The target is a nucleotidyltransferase domain-containing protein from Flavobacteriales, possibly just one domain of it. Its binding site combines a largely hydrophobic helix with neighboring strands and loops that carry charged residues.

Target sequence: MLKNLIAKDREGFKHLCETHEVASLHAFGSSVAGDFNESSDVDLIVDFKAKDPLRFGELMLALWDKLEGFFGRKVDLLTLRSVKNPVMLSEIDRTKLLVYDGSQAQVLV

Starting nanobody: QVQLQESGGGLVQPGGSLRLSCAASGSFRGVNDVGWYRQDPGKGRELVALIDIDDDPYYAGSVKGRFTISRDNAKNTVYLEMSSLKPEDTAVYYCNAFITLYDGKLRPFWGQGTQVTVSS

Predicted complex (target, then binder):
């Protein structure tokens, strides 16, 4: 379960999200349900507090690298604007689970 | 299976111009956001220009008005036209692209870099 990976170092996860100005982080797809296992990618969708597109782009790449280090596996990190496929948007909306809330600097799993 | 190849770097005098290219090749559904980063030895990479999926360009203040990013979607190629070059623009320039693979997943890729040297 994804929550078990986060629970191994909740304060490290919180710090990682804080230092990258994360406004919200959601898990979705197989990361929330199904048979998540050691070979599964971690599927995440992020929004940042920064709205400047260059800062957003810098944070996206930096966070992506740090999340792969944290989870020890591939992370599929998305933003809503990067997803053009309406079937994928519907799946995200149906399955997404908030794991970090930046307004309260709070890990929610 | 996905490769980014930068080209167009070189040696130029202050005030000169160069055009960098970043070509994506291999097996993928599409190219999303593309950014140009630059790096001095021993330092982190600085994002200087970004073109998003809607072809909207964005620039760092240090290059605004001098650099122009553009995309040719038919060739899967992004360009950085650099003008009024200054010695402080000397760096290795890296292309970073977010690419949608055939499994629908979005992944970042980096090129190997191209050297730009502006002689003082």
């Amino acid at each position: 379960m994804l929550k078990n990976l986060i629970a191994k170092d909740r304060e490290g996860f919180k710090h990682l999200c804080e230092t990258h100005e994360v406004a919200s982080l959601h898990a979705f797809g197989s990361s929330v349900a199904g048979d998540f296992n050691e070979s599964s990618d971690v599927d995440l969708i992020v929004d940042f507090k920064a709205k400047d597109p260059l800062r957003f782009g810098e944070l996206m790449l930096a966070l992506w690298d740090k999340l792969e280090g944290f989870f020890g596996r591939k992370v599929d990190l998305l933003t809503l604007r990067s997803v053009k496929n309406p079937v994928m948007l519907s799946e995200i909306d149906r399955t997404k689970l908030l794991v970090y809330d930046g307004s309260q600097a709070q890990v929610l799993v | 299976q996905v490769q980014l190849q930068e080209s167009g770097g070189g040696l130029v005098q202050p005030g000169g111009s160069l055009r960098l290219s970043c070509a994506a090749s291999g097996s993928f559904r599409g190219v999303n956001d593309v950014g140009w980063y630059r790096q001095d030895p021993g330092k982190g990479r600085e994002l200087v220009a970004l073109i998003d999926i809607d072809d909207d360009p964005y620039y760092a203040g240090s290059v605004k008005g001098r650099f122009t990013i553009s995309r040719d979607n038919a060739k899967n190629t992004v360009y950085l036209e650099m003008s009024s070059l200054k010695p402080e623009d000397t760096a290795v320039y890296y292309c970073n692209a977010f690419i949608t693979l055939y499994d629908g997943k979005l992944r970042p890729f980096w090129g190997q870099g191209t050297q730009v040297t502006v002689s003082s």

All structures and binding outcomes here are computational predictions, not measurements. Residues are numbered sequentially along each chain, not by an antibody scheme. Every substitution is in the nanobody, and each round is compared with the reference, the best design so far.

## Round 1

In CDR3, Phe98 rests against target Met60, Leu61 and Trp64. What does Phe98Trp do?

Result: It is expected to help greatly and enters the reference. Trp98 meets the same residues, and its larger ring probably covers this hydrophobic surface more fully.

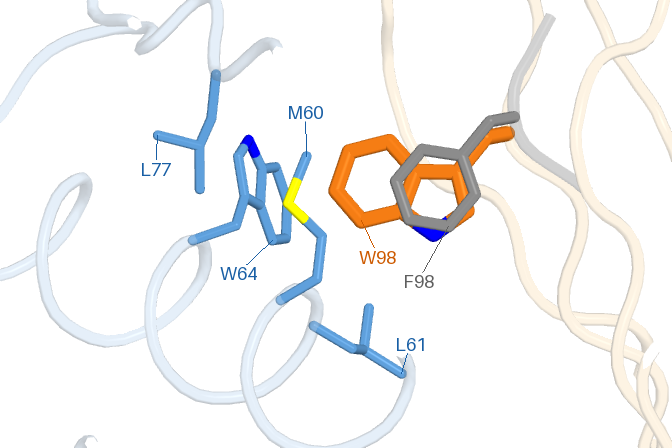
Phe98Trp (old side chain gray, new orange) beside target Met60, Leu61, Trp64 and Leu77 (blue). The close-ups each come from a single predicted structure, whose polar contacts are dashed; the text follows the consensus of the predictions, so the two can differ.

## Round 2

Leu106 in CDR3 contacts target Leu78 and makes a backbone hydrogen bond to target Asp76. How does Leu106Gln fare?

Result: The predicted effect is positive, and the substitution is kept. Both contacts persist, so they do not explain the gain, though an amide may suit the partly polar surroundings.

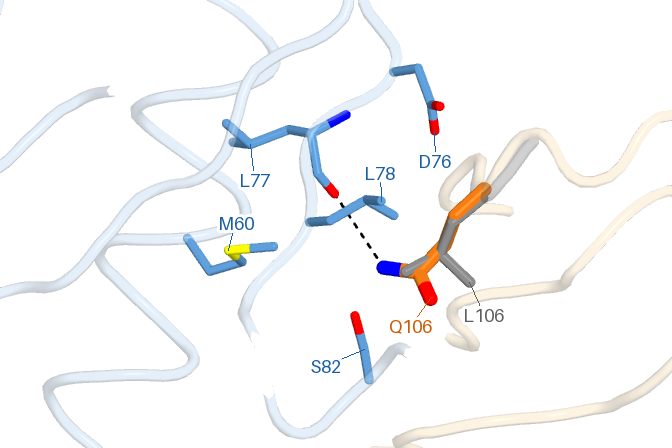
Leu106Gln with target Asp76, Leu78 and Ser82.

## Round 3

Gly30 in CDR1 has no lasting contact with the target. What comes of Gly30Arg?

Result: The calculation is indifferent, and the reference stands. Arg30 hydrogen-bonds to the backbone of target Ser82 and lies against target Lys84, where like charges may offset any benefit.

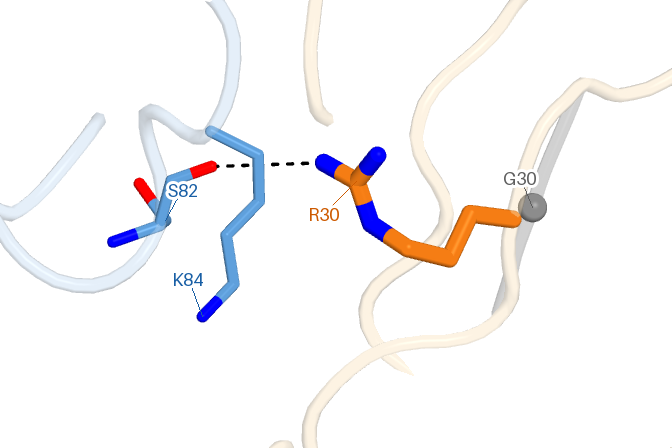
Gly30Arg with target Ser82 and Lys84.

## Round 4

Pro108 in CDR3 sits against target Leu61 and Trp64. What happens with Pro108Gln?

Result: It is strongly disfavored by the calculation and dropped. No reliable binding arrangement emerges, perhaps because proline's rigid ring holds the loop in shape.

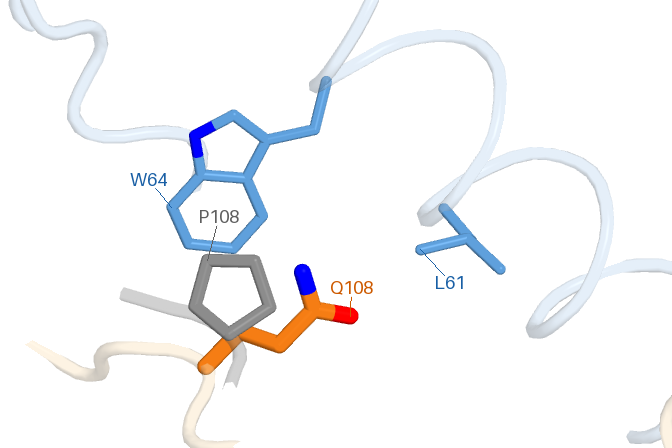
Pro108Gln with target Leu61 and Trp64.

## Round 5

In CDR2, Asp54 forms salt bridges with target Arg81 and Lys84, and Tyr59 grazes target Leu54. CDR3's Arg107 pairs with target Asp41 and Asp76 and contacts the like-charged Lys74. What do Asp54Gly, Tyr59His and Arg107Leu do together?

Result: They are expected to hurt badly and are discarded. The model cannot place the nanobody with confidence. Losing the salt bridges is a plausible cause, but no single substitution can be blamed.

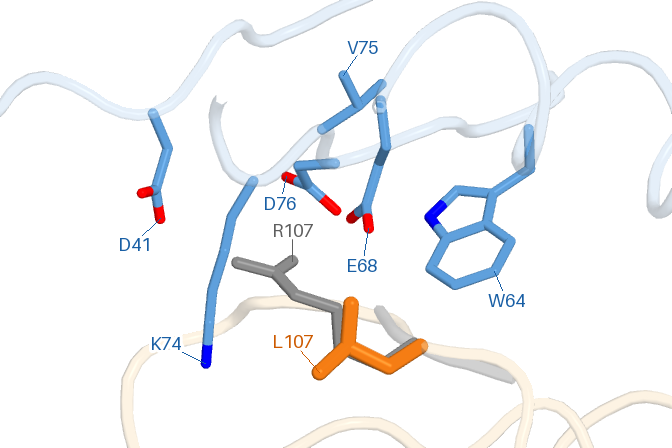
Arg107Leu, overlaid on the earlier design's pose, with target Asp41, Lys74 and Asp76.

## Round 6

Ile53 in CDR2 leans on target Ser82 and Lys84. How does Ile53Leu compare?

Result: The predicted effect is neutral, so Ile53 stays. Leucine, similar in size and chemistry, makes the same contacts.

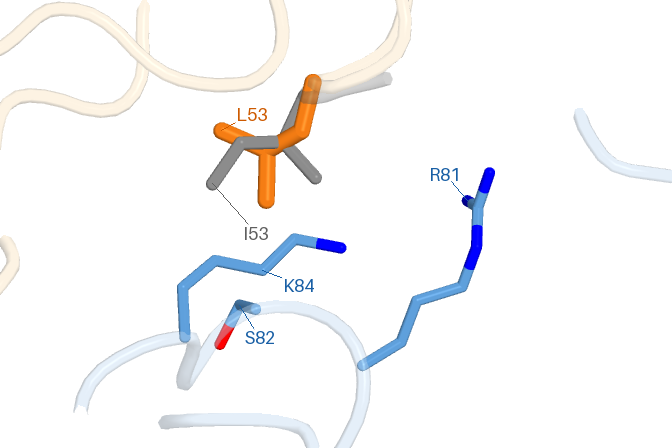
Ile53Leu with target Ser82 and Lys84.

## Round 7

Gly104 in CDR3 only brushes target Met88. What follows from Gly104Asn?

Result: It is expected to make little difference and is not adopted. The contact with target Met88 remains marginal.

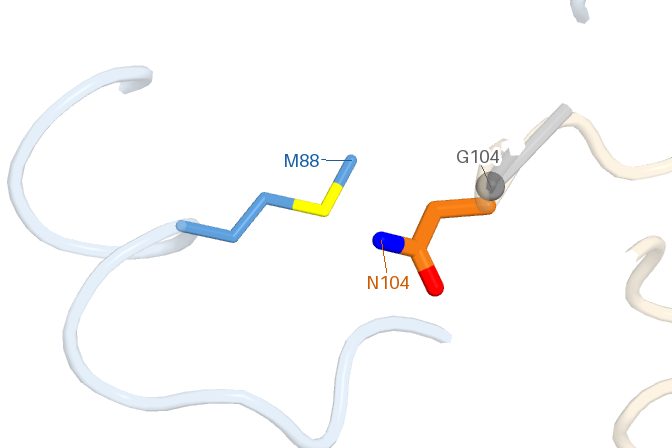
Gly104Asn with target Met88.

## Round 8

Tyr59 skims target Leu54, Asn96 in CDR3 contacts target Leu61, and Pro108 meets target Leu61 and Trp64. How do Tyr59Asp, Asn96Tyr and Pro108Arg fare?

Result: The predicted effect is strongly negative, and the reference holds. Asp59 and Tyr96 keep their predecessors' contacts, and Arg108 gains salt bridges to target Asp65 and Glu68. However, both Arg108 and Trp98 lose target Leu61, which suggests that the hydrophobic center is disturbed.

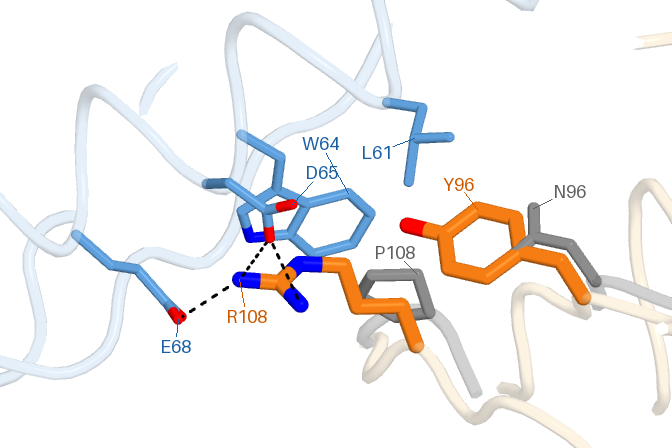
Pro108Arg and Asn96Tyr with target Leu61, Trp64, Asp65 and Glu68.

## Round 9

Tyr59 makes only glancing contact with target Leu54. What does Tyr59Phe do?

Result: The calculation favors neither version, so Tyr59 remains. Phe59 is just as peripheral, and the hydroxyl seems dispensable.

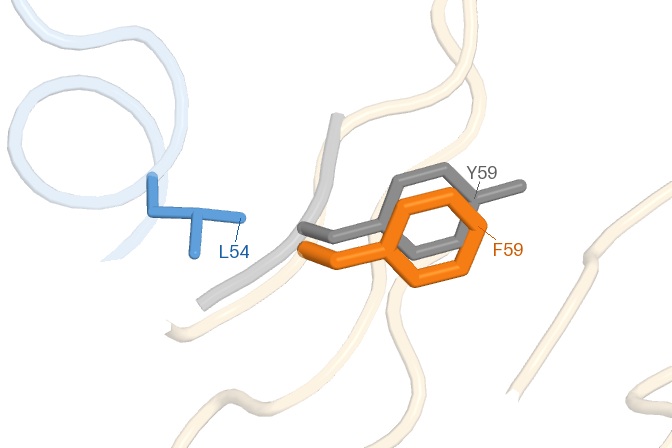
Tyr59Phe with target Leu54.

## Round 10

Trp98 lies across target Met60, Leu61 and Trp64. What is the effect of Trp98Thr?

Result: The calculation heavily disfavors it, and Trp98 is retained. Thr98 reaches only target Trp64, and Pro108 loses target Leu61. With round 1, this suggests that the position rewards a large aromatic surface.

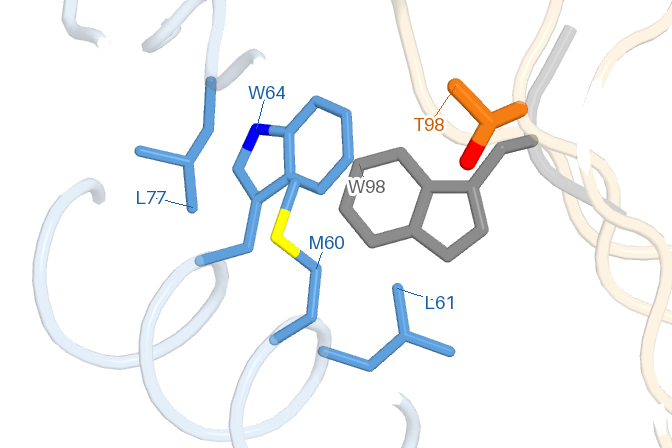
Trp98Thr with target Met60, Leu61 and Trp64.

## Round 11

Ile53 contacts target Ser82 and Lys84, and Gly104 grazes target Met88. Lys105 in CDR3 touches target Asp41 and Asp76 and pairs with target Asp43. What do Ile53Asn, Gly104Asp and Lys105Ser do?

Result: No real change is predicted, and none is kept. Asp104 hydrogen-bonds to target Asn85 and settles against target Met88, while Asn53 makes little contact and Ser105 keeps only target Asp76. Asp54 also loses its bridge to target Lys84. Gains and losses may cancel.

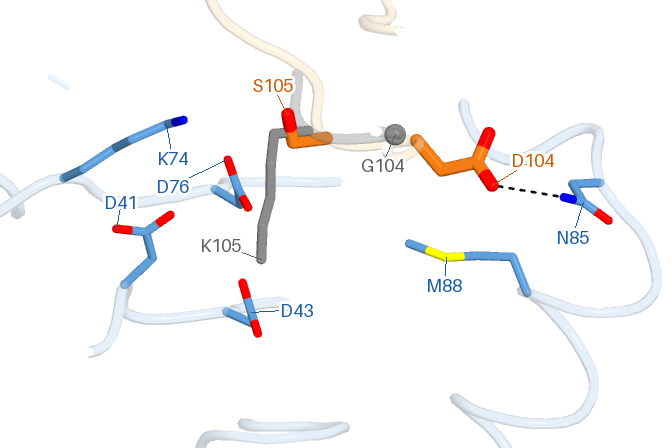
Lys105Ser and Gly104Asp with target Asp43, Asp76, Asn85 and Met88.

## Round 12

Asp52 in CDR2 forms a salt bridge with target Arg81. How does Asp52Ser fare?

Result: It is expected neither to help nor to hurt, so Asp52 stays. Ser52 has no stable contact, but the nanobody's other nearby aspartates may make this bridge redundant.

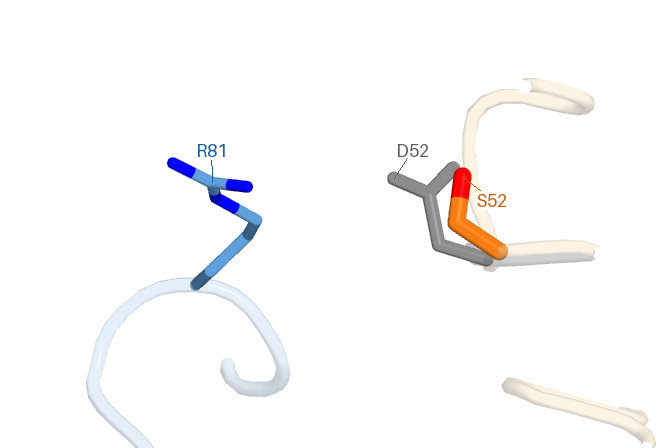
Asp52Ser with target Arg81.

## Round 13

In CDR2, Leu50 lightly touches target Pro53 and Leu54, and Tyr58 rests on both. Arg107 pairs with target Asp41 and Asp76. What comes of Leu50Met, Tyr58Ser and Arg107Tyr?

Result: The set is expected to hurt severely and is rejected. No trustworthy complex is found. An aromatic contact and a charge disappear together, and their shares cannot be separated.

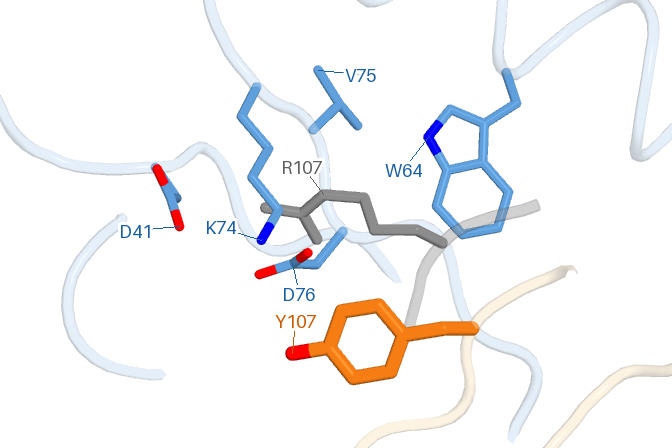
Arg107Tyr with target Asp41, Lys74 and Asp76.

## Round 14

Gly30 and CDR3's Asp103 make no lasting target contact, while Gly104 brushes target Met88. What do Gly30Arg, Asp103Asn and Gly104Asn do?

Result: The trio is favored by the calculation and becomes the reference. Asn104 now rests on target Met88, Arg30 skims target Lys84, and Asn103 has no steady partner. Gly30Arg and Gly104Asn were each neutral alone, so the gain may come from removing Asp103's charge or from the combination.

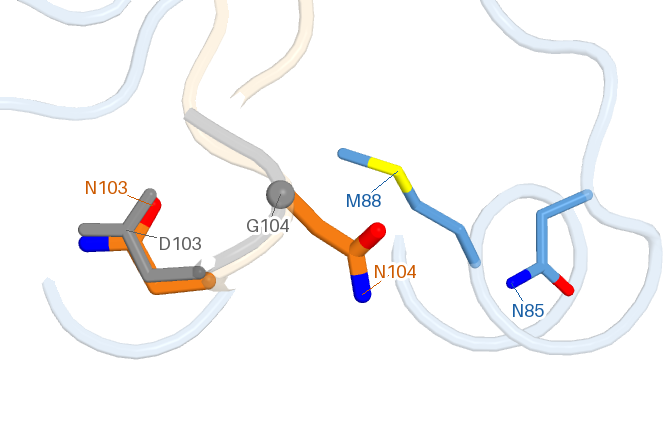
Gly104Asn and Asp103Asn with target Asn85 and Met88.

## Round 15

Pro108 still contacts target Leu61 and Trp64. What happens with Pro108Ile?

Result: The predicted effect is large and negative, so proline stays. Ile108 touches both residues, but Arg107 loses target Lys74 and Leu50 loses target Leu54. Hydrophobicity alone seems insufficient, pointing again to proline's constraint on the backbone.

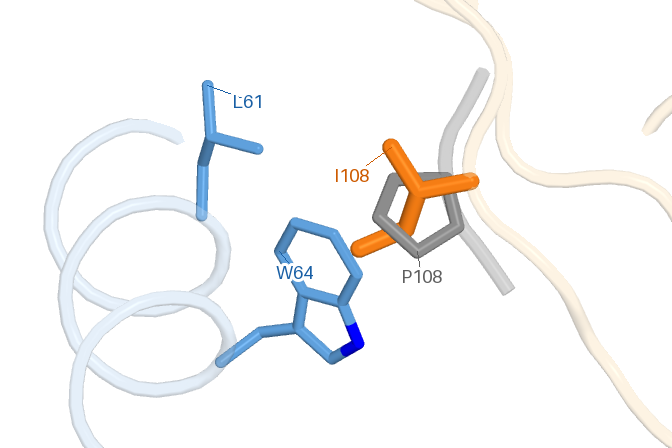
Pro108Ile with target Leu61 and Trp64.

## Round 16

Asp33 in CDR1 pairs with target Arg81, Asp54 pairs with target Lys84, and Pro108 meets target Leu61 and Trp64. How do Asp33Trp, Asp54Glu and Pro108Tyr fare?

Result: They are strongly disfavored by the calculation and set aside. Tyr108 keeps proline's partners, but both salt bridges vanish, Trp98 loses target Leu61, and Gln106 loses a hydrogen bond to target Ser82. Replacing proline may be enough to explain the drop, although it is not isolated here.

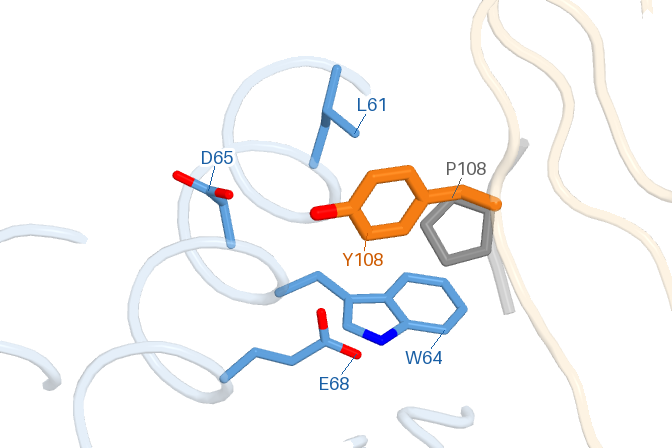
Pro108Tyr with target Leu61 and Trp64.

## Round 17

Arg107 forms a salt bridge with target Asp41 and lies along target Lys74. What does Arg107Gly do?

Result: It is expected to hurt, and arginine is retained. Gly107 holds neither contact. A long, positive side chain probably suits this acidic spot, consistent with rounds 5 and 13.

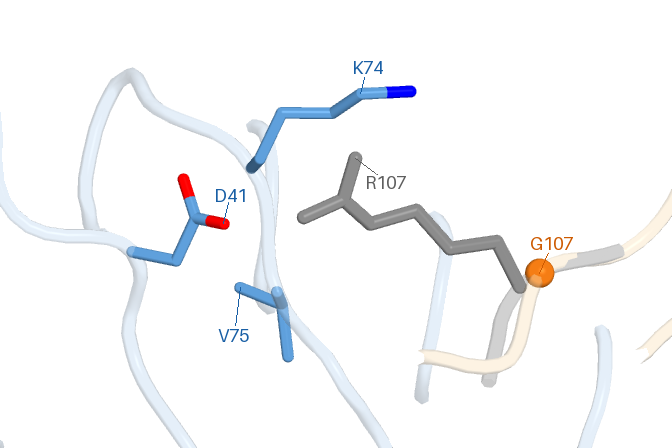
Arg107Gly with target Asp41 and Lys74.

## Round 18

Ile53 rests against target Lys84. What follows from Ile53Trp?

Result: The calculation disfavors it, leaving the reference unchanged. Trp53 contacts target Ser82 and Lys84, while Gln106 trades its hydrogen bonds to target Ser82 for one to the backbone of target Leu77. Since smaller replacements were tolerated, bulk is the likely problem.

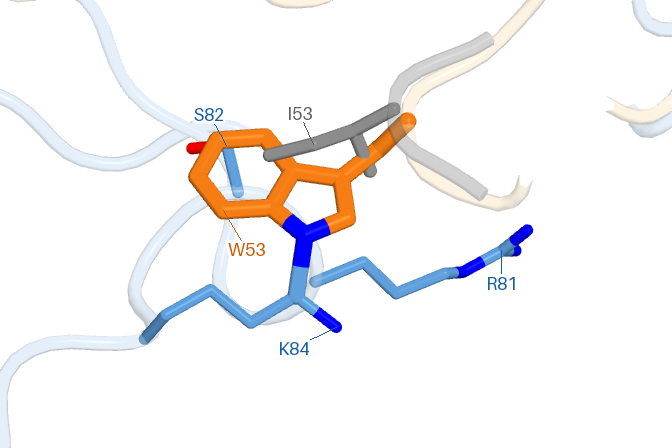
Ile53Trp with target Ser82 and Lys84.

## Round 19

Arg30 just reaches target Lys84. How does Arg30Ser compare?

Result: The predicted effect is negligible, and Arg30 remains. Ser30 has no steady contact, and Asp54 replaces Asp33 in pairing with target Arg81. Arg30 therefore seems to contribute little to the gain in round 14.

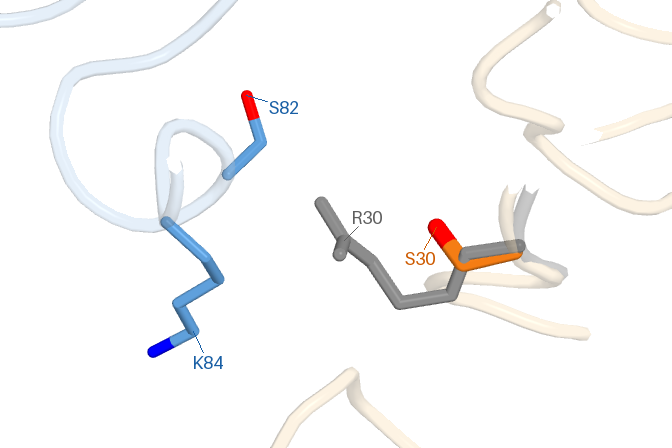
Arg30Ser with target Ser82 and Lys84.

## What the predictions favor

The best design is that of round 14, carrying Gly30Arg, Phe98Trp, Asp103Asn, Gly104Asn and Leu106Gln. It is predicted to bind far better than the starting nanobody, with a confidently modelled interface.

Final nanobody: QVQLQESGGGLVQPGGSLRLSCAASGSFRRVNDVGWYRQDPGKGRELVALIDIDDDPYYAGSVKGRFTISRDNAKNTVYLEMSSLKPEDTAVYYCNAWITLYNNKQRPFWGQGTQVTVSS

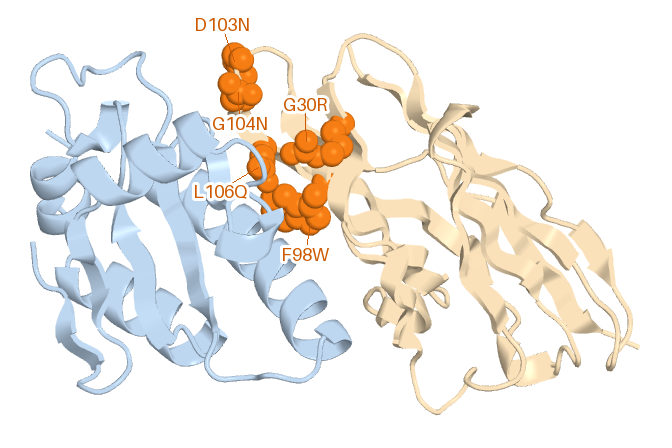
The final complex, with the target pale blue, the nanobody pale orange and side chains that differ from the start as orange spheres.

The predictions favor covering target Met60, Leu61 and Trp64 with a large aromatic at nanobody position 98, beside proline at 108. Framework residues Tyr37 and Trp110 also contact target Leu61, while Leu47, Leu50 and Tyr58 cover the region around target Leu54, though none of these was varied alone.

Around this center, the calculation prefers arginine at 107 facing target Asp41, and glutamine at 106, which in the final model hydrogen-bonds to target Ser82. Nanobody aspartates meet target Arg81 and Lys84, although Asp52 appears dispensable. Positions 30 and 59 accept the single substitutions tried, and asparagines at 103 and 104 are favored as part of a combination.

The changes to avoid, by these predictions, are replacing Pro108, shrinking Trp98, removing Arg107's side chain and putting a bulky ring at position 53.